Engineer: What surface does this minibinder cover on its target, the 2Fe-2S iron-sulfur cluster-binding protein from Mycobacterium sp.?

The target sequence is: MSRTVSVEPAGVVIELEPGENLLRAAQRCGYRWPTVCNGNAECGVCVAQVVSGFENCSEIASLERERIVALNKPVDGKARLACQLQIKGPITVHRRGVRLRAAADVDQTDA

The starting binder is: SPVEEMVDVFRAIRGNMSMQVKVMDFVLEEYRRRDILMILRNLKRLGFDLKRLKRAFMKYGKEKHKRRGKRILDEVIAEN

Backbone model:
């Protein structure tokens, strides 16, 4: 089964390797995924909303659960930290701000 | 709302000034001025010490964000 994350609204498709979390996979593929703690599960900026494929998501460990609660979100499998999320089959998530890192850097123009 | 989500992020890291500075850099890069103002106004209403945040941000924030970040923080700090 393909470990594929479809990211809305940008329409990005990211394929994860076995054991790889979504944040690392996005970075490996050249995308900028919103984060400030870069995978330490400390900030919650990387949080995404799972839209479909919930049965393919990894279990929520205690550290991720605590961060989801701190973000004032229910622990029901919909809100997931990209830095903690692994998958075993296709899912769709909603997360604004995911884009090609090179494209974002190149599009800036100094005047 | 994107504004409420970032307010919730700041609340979740309220005891961590270093992380708040990093989130400030993030919103300056990713959010429009209007939304950044709304985020900071909410933080002020919630009792965040924006003067302390500004001092930390001016010391440890990314250089490329300091001019704009200072202007926005000063605007909100000055509001009643």
């Amino acid at each position: 089964m393909s470990r594929t994350v479809s990211v809305e609204p940008a329409g990005v498709v990211i394929e994860l390797e076995p054991g790889e979390n979504l944040l690392r996979a996005a970075q490996r593929c050249g995308y900028r995924w919103p984060t400030v703690c870069n995978g330490n599960a400390e900030c919650g900026v990387c949080v995404a909303q799972v839209v479909s494929g919930f049965e393919n998501c990894s279990e929520i460990a205690s550290l991720e659960r605590e961060r989801i609660v701190a973000l004032n979100k229910p622990v029901d499998g919909k809100a997931r930290l990209a830095c903690q999320l692994q998958i075993k089959g296709p899912i769709t998530v909603h997360r604004r701000g995911v884009r090609l890192r090179a494209a974002a850097d190149v599009d800036q123009t100094d005047a | 709302s994107p504004v409420e989500e970032m307010v919730d992020v700041f609340r979740a890291i309220r005891g961590n000034m270093s992380m708040q500075v990093k989130v400030m850099d993030f919103v300056l890069e990713e959010y429009r001025r209007r939304d950044i103002l709304m985020i900071l106004r909410n933080l002020k209403r919630l009792g965040f010490d924006l003067k302390r945040l500004k001092r930390a941000f001016m010391k440890y924030g990314k250089e490329k964000h300091k001019r704009r970040g200072k202007r926005i923080l000063d605007e909100v700090i000055a509001e009643n």

Analyst: Mostly loops, forming a hydrophobic patch with a basic rim. Binder helix 1 lies against target Val45, Ala70 and Leu71, while helix 2 covers target Pro34, Val36 and Cys43 and reaches Arg32 and Arg99. All structures and effects here are computed, with nothing measured in a lab.

Engineer: The starting binder is our first parent. What does Pro2 to Asp do, where the proline grazes target Arg96?

Analyst: Predicted affinity is about the same, so the parent stays. Asp2 forms a salt bridge with target Arg96, perhaps too exposed to add much.

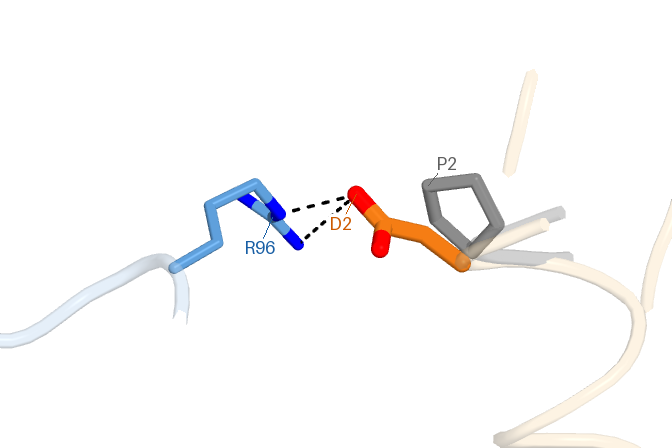
Pro2 to Asp beside target Arg96, with the old side chain gray, the new one orange and target residues blue. The close-ups each come from a single predicted structure, whose polar contacts are dashed; some don't hold up in repeat predictions, and the text doesn't count them.

Engineer: Binder Glu5, in helix 1, has no steady partner. What about Glu5 to Gln?

Analyst: It is predicted to be harmless, but isn't kept. Gln5 hydrogen-bonds to target Arg95, apparently for little net gain.

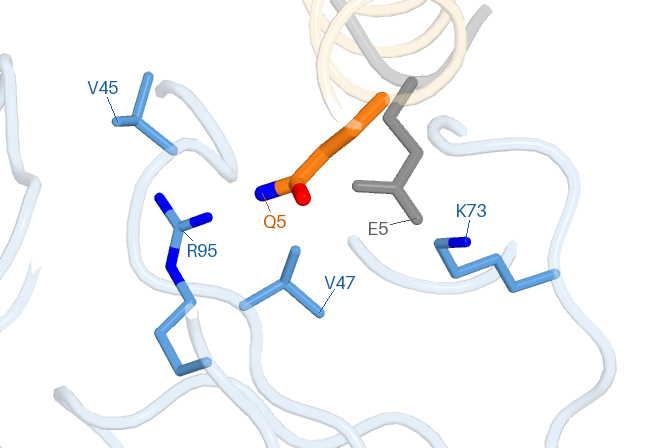
Glu5 to Gln near target Lys73 and Arg95.

Engineer: And Glu5 to Asp with Arg52 to Lys in helix 4, where neither old residue holds a target contact?

Analyst: Predicted affinity holds level, and the parent stays. Asp5 only brushes target Lys73, and Lys52 finds no lasting partner.

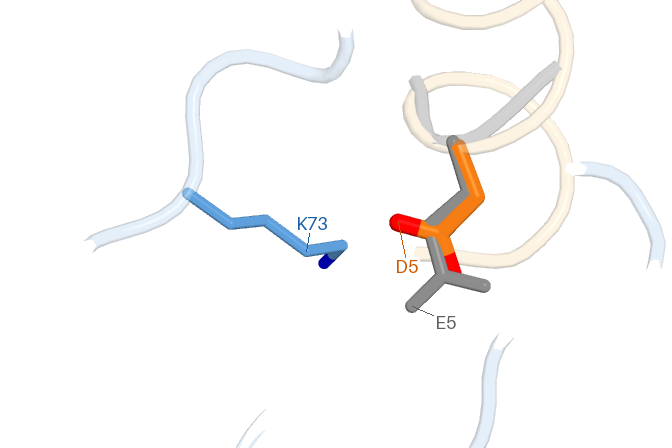
Glu5 to Asp beside target Lys73.

Engineer: Binder Asp8 lightly touches target Ala70, Leu71 and Asn72, and binder Glu29 skims target Arg32. How about Asp8 to Asn with Glu29 to Arg?

Analyst: The pair is predicted to be neutral and isn't adopted. Asn8 rests on target Leu71, while Arg29 brings positive charge near target Arg32. These effects may cancel, or both be small.

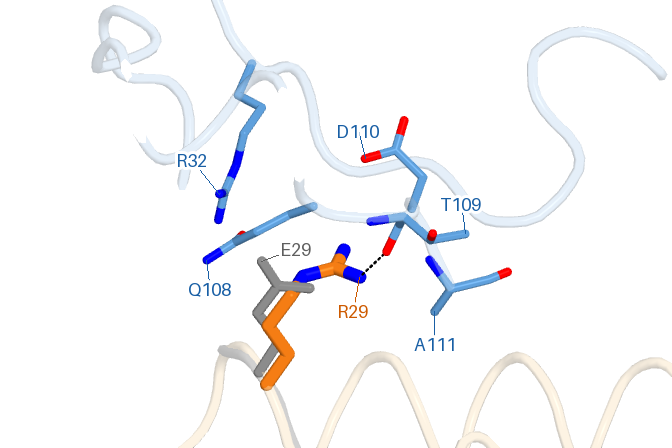
Glu29 to Arg with target Arg32 and the target's C-terminal residues.

Engineer: In helix 2, Glu30 forms salt bridges with target Arg32 and Arg99. What follows from Glu30 to Lys, with Glu29 to Asp next door?

Analyst: Predicted affinity is much lower, and the binder has no reliable placement. Lysine facing two arginines probably turns attraction into repulsion, though this candidate doesn't separate the mutations.

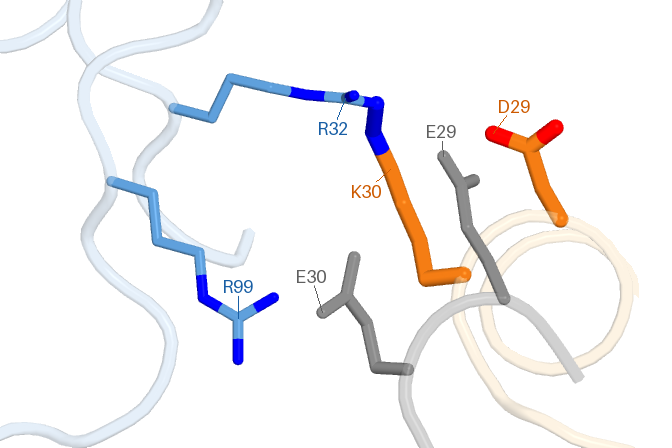
Glu30 to Lys and Glu29 to Asp near target Arg32 and Arg99.

Engineer: Binder Ala12 sits against target Ala70 and has a backbone hydrogen bond to target Arg67. What about Ala12 to Glu?

Analyst: That is predicted to be very harmful, leaving the bound arrangement uncertain. A long, charged side chain may be hard to accommodate there.

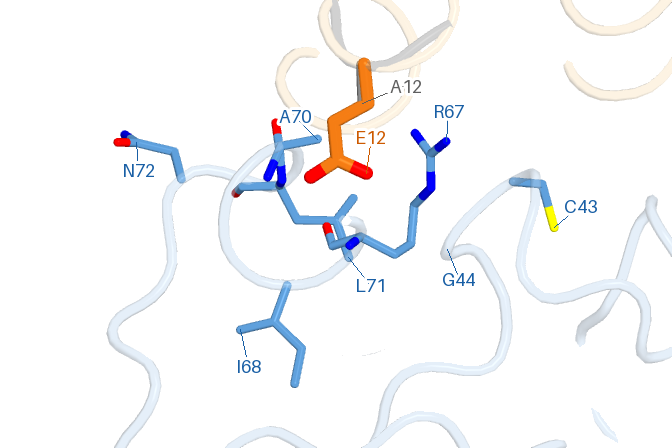
Ala12 to Glu, overlaid on the parent's pose, among target Cys43, Arg67 and Ala70.

Engineer: Phe26, in helix 2, covers target Pro34, Val36 and Val45. How does Phe26 to Met fare?

Analyst: Predicted affinity is lower. Met26 keeps both target valines but loses Pro34, although binder Ile13 gains packing against target Cys43. The flat ring probably covers this patch better than a flexible chain.

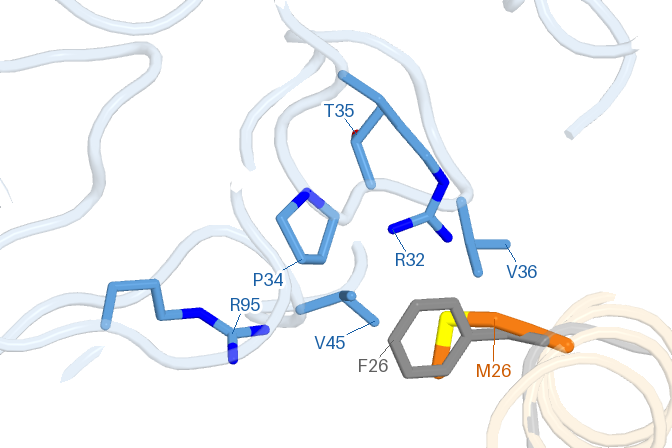
Phe26 to Met over target Pro34, Val36 and Val45.

Engineer: One turn away, binder Lys22 leans on target Val36. What does Lys22 to Tyr do?

Analyst: The mutation is predicted to be harmful. Tyr22 still meets target Val36, so the contacts don't explain the loss.

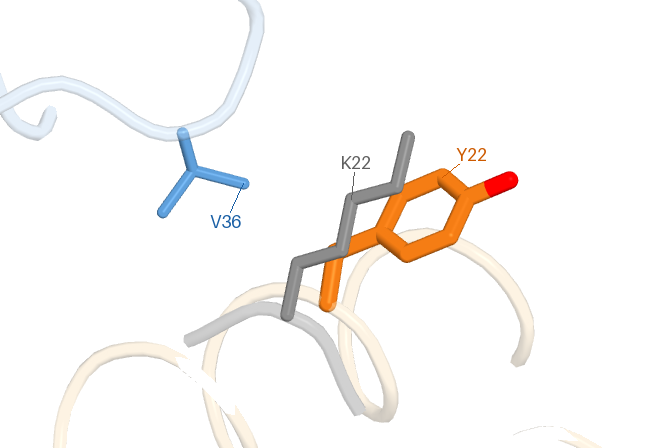
Lys22 to Tyr beside target Val36.

Engineer: Back at the alanine beside target Arg67 and Ala70, what about Ala12 to Arg?

Analyst: Predicted affinity is far lower, with no dependable binding geometry. Both charges fare badly, suggesting that long, charged chains fit poorly whatever their sign.

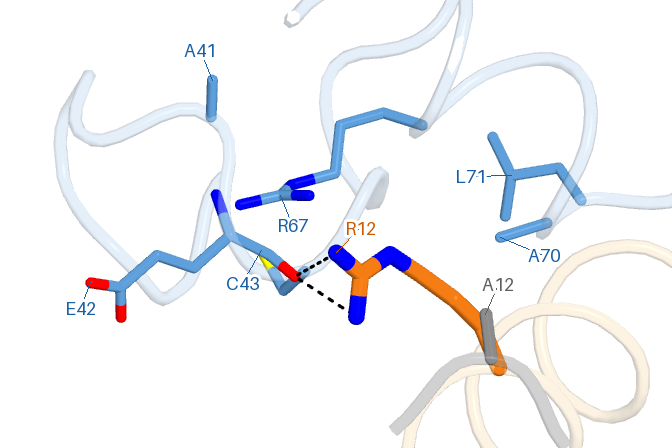
Ala12 to Arg near target Glu42, Arg67 and Ala70.

Engineer: Binder Val9 nestles against target Val45 and Leu71. Suppose Val9 to Tyr comes with Phe26 to Leu, replacing the ring over target Pro34?

Analyst: This candidate's predicted affinity is lower, and its placement is unclear. Tyrosine may crowd the site, or leucine may underfill the patch.

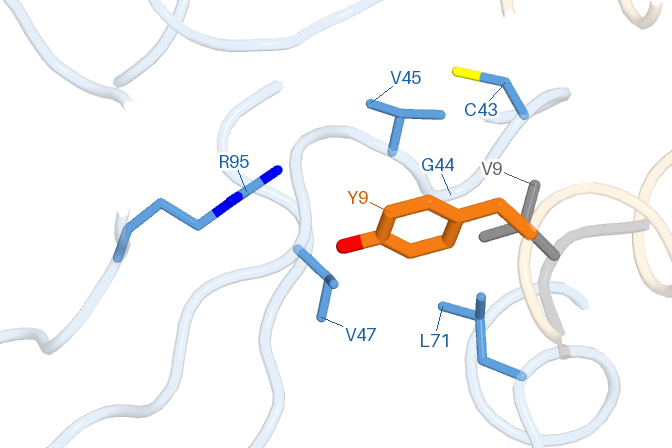
Val9 to Tyr near target Val45 and Leu71.

Engineer: Met19, in helix 2, contacts target Cys37, Glu42 and Cys43. What about Met19 to Ile with Phe26 to Ser on the hydrophobic patch?

Analyst: Together they are predicted to be very harmful, and no trustworthy complex emerges. Serine probably gives up the ring's packing, though branched isoleucine could also fit badly.

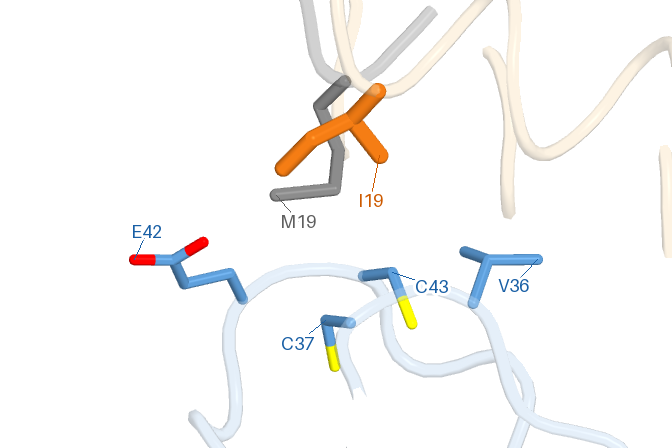
Met19 to Ile among target Val36, Cys37, Glu42 and Cys43.

Engineer: And Asp8 to Val, where the aspartate just reaches target Ala70, Leu71 and Asn72?

Analyst: Predicted affinity is lower, although Val8 sits against target Leu71. Since asparagine is tolerated in the earlier pair, this edge may prefer a polar side chain.

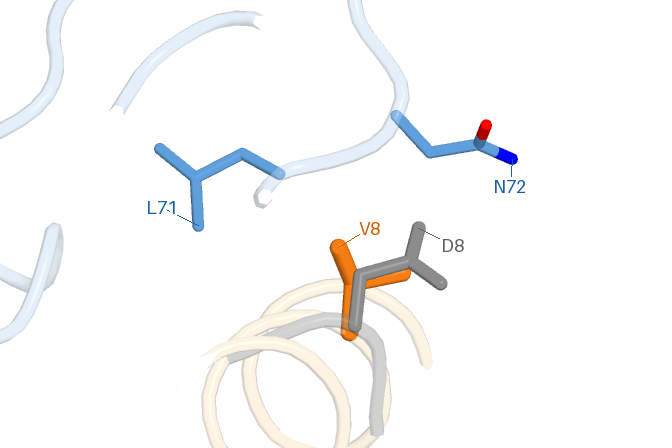
Asp8 to Val beside target Leu71 and Asn72.

Engineer: What happens with Glu30 to Asp, at the salt bridges to target Arg32 and Arg99?

Analyst: Predicted affinity is higher, and this candidate becomes the parent. Asp30 keeps both bridges, while binder Glu29 now lies near the like-charged target Asp105. The shorter chain may hold its charge more steadily, but the contacts alone don't explain the gain.

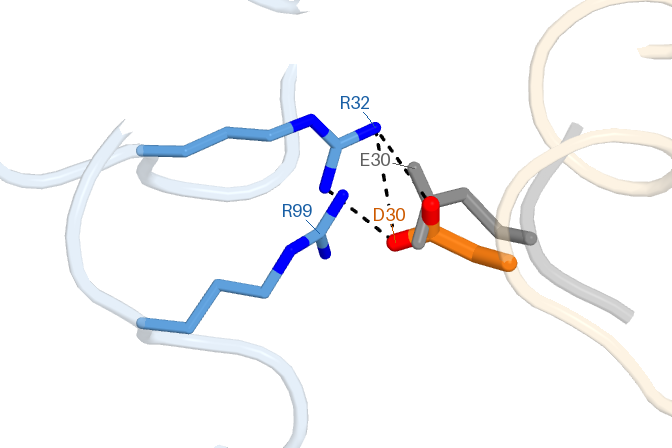
Glu30 to Asp with target Arg32 and Arg99.

Engineer: How about Ala12 to His with Ile13 to Thr? The alanine meets target Arg67 and Ala70, and the isoleucine grazes target Glu42 and Cys43.

Analyst: The pair is predicted to be helpful and joins Asp30 in the parent. His12 lies against target Cys43 and Ala70 and hydrogen-bonds to the Cys43 backbone, while Thr13 brushes target Glu42. Binder Glu5 gains packing with target Lys73 and a salt bridge to Arg95, binder Asp8 settles onto target Leu71, and binder Met19 loses target Cys43. A compact, largely neutral ring may fit where glutamate and arginine don't, but neither mutation can take sole credit.

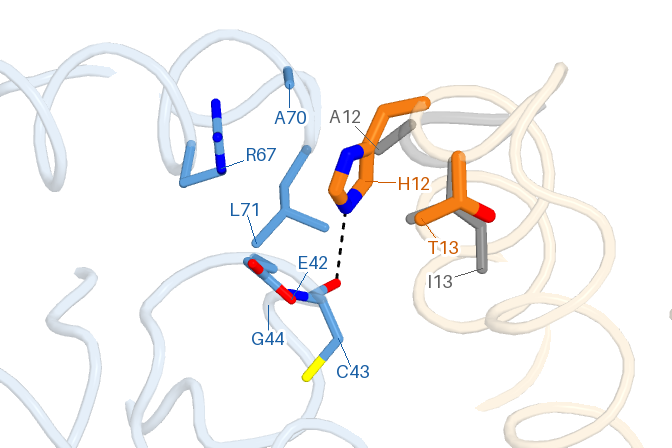
Ala12 to His and Ile13 to Thr near target Glu42, Cys43 and Ala70.

Engineer: Binder Glu5 now bridges target Lys73 and Arg95. What does Glu5 to Asp do in this parent?

Analyst: Predicted affinity is higher, so it is carried forward. Asp5 keeps only the salt bridge to target Lys73, so the contacts offer no clear reason. The same mutation is neutral earlier alongside Arg52 to Lys, suggesting that its value depends on the surrounding interface.

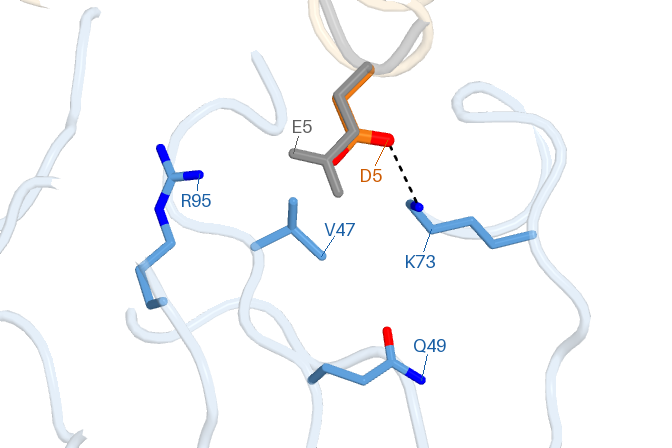
Glu5 to Asp near target Lys73 and Arg95.

Engineer: Binder Val9 now rests on target Val45. What about Val9 to Leu?

Analyst: Predicted affinity is much lower, and the parent stays. Leu9 contacts target Cys43 instead, binder Asp8 loses its packing with target Leu71 and Asn72, and binder Arg11 loses its hydrogen bond to that asparagine. The extra bulk probably displaces helix 1.

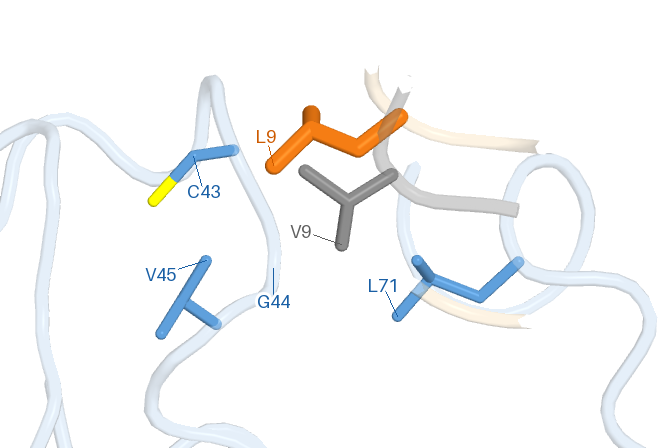
Val9 to Leu among target Cys43, Val45 and Leu71.

Engineer: Which design comes out best overall?

Analyst: The one carrying Glu5 to Asp, Ala12 to His, Ile13 to Thr and Glu30 to Asp. Its predicted affinity is much higher than the starting binder's, and its interface is modelled with confidence.

Its sequence is: SPVEDMVDVFRHTRGNMSMQVKVMDFVLEDYRRRDILMILRNLKRLGFDLKRLKRAFMKYGKEKHKRRGKRILDEVIAEN

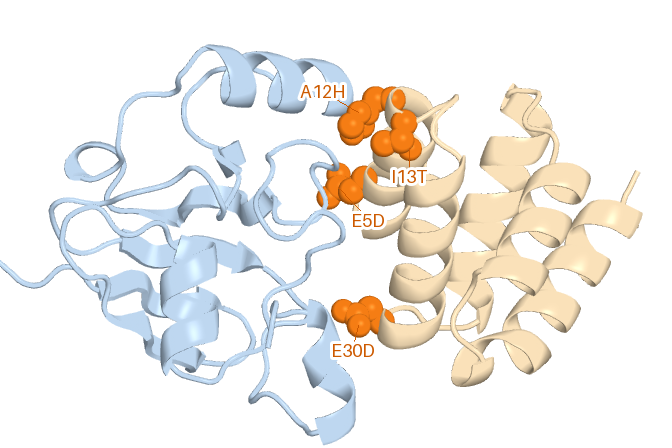
The final complex, with the target pale blue, the binder pale orange and the changed side chains as orange spheres.

Engineer: So what does this target want from a binder?

Analyst: The predictions favor a closely fitted hydrophobic center: aromatic Phe26 over target Pro34, Val36 and Val45, small Val9 on target Val45, and Met19, Lys22 and Val23 around target Val36. At the basic rim they favor short acids, with Asp30 facing target Arg32 and Arg99 and Asp5 facing target Lys73. Along helix 1, they favor His12 against target Cys43, accompanied by Thr13, and polar Asp8 and Arg11 hydrogen-bonding to target Asn72.

On the binder, they argue against extra bulk at position 9, long charged chains at 12, valine at 8, tyrosine at 22, losing the ring at 26 and, probably, positive charge at 30.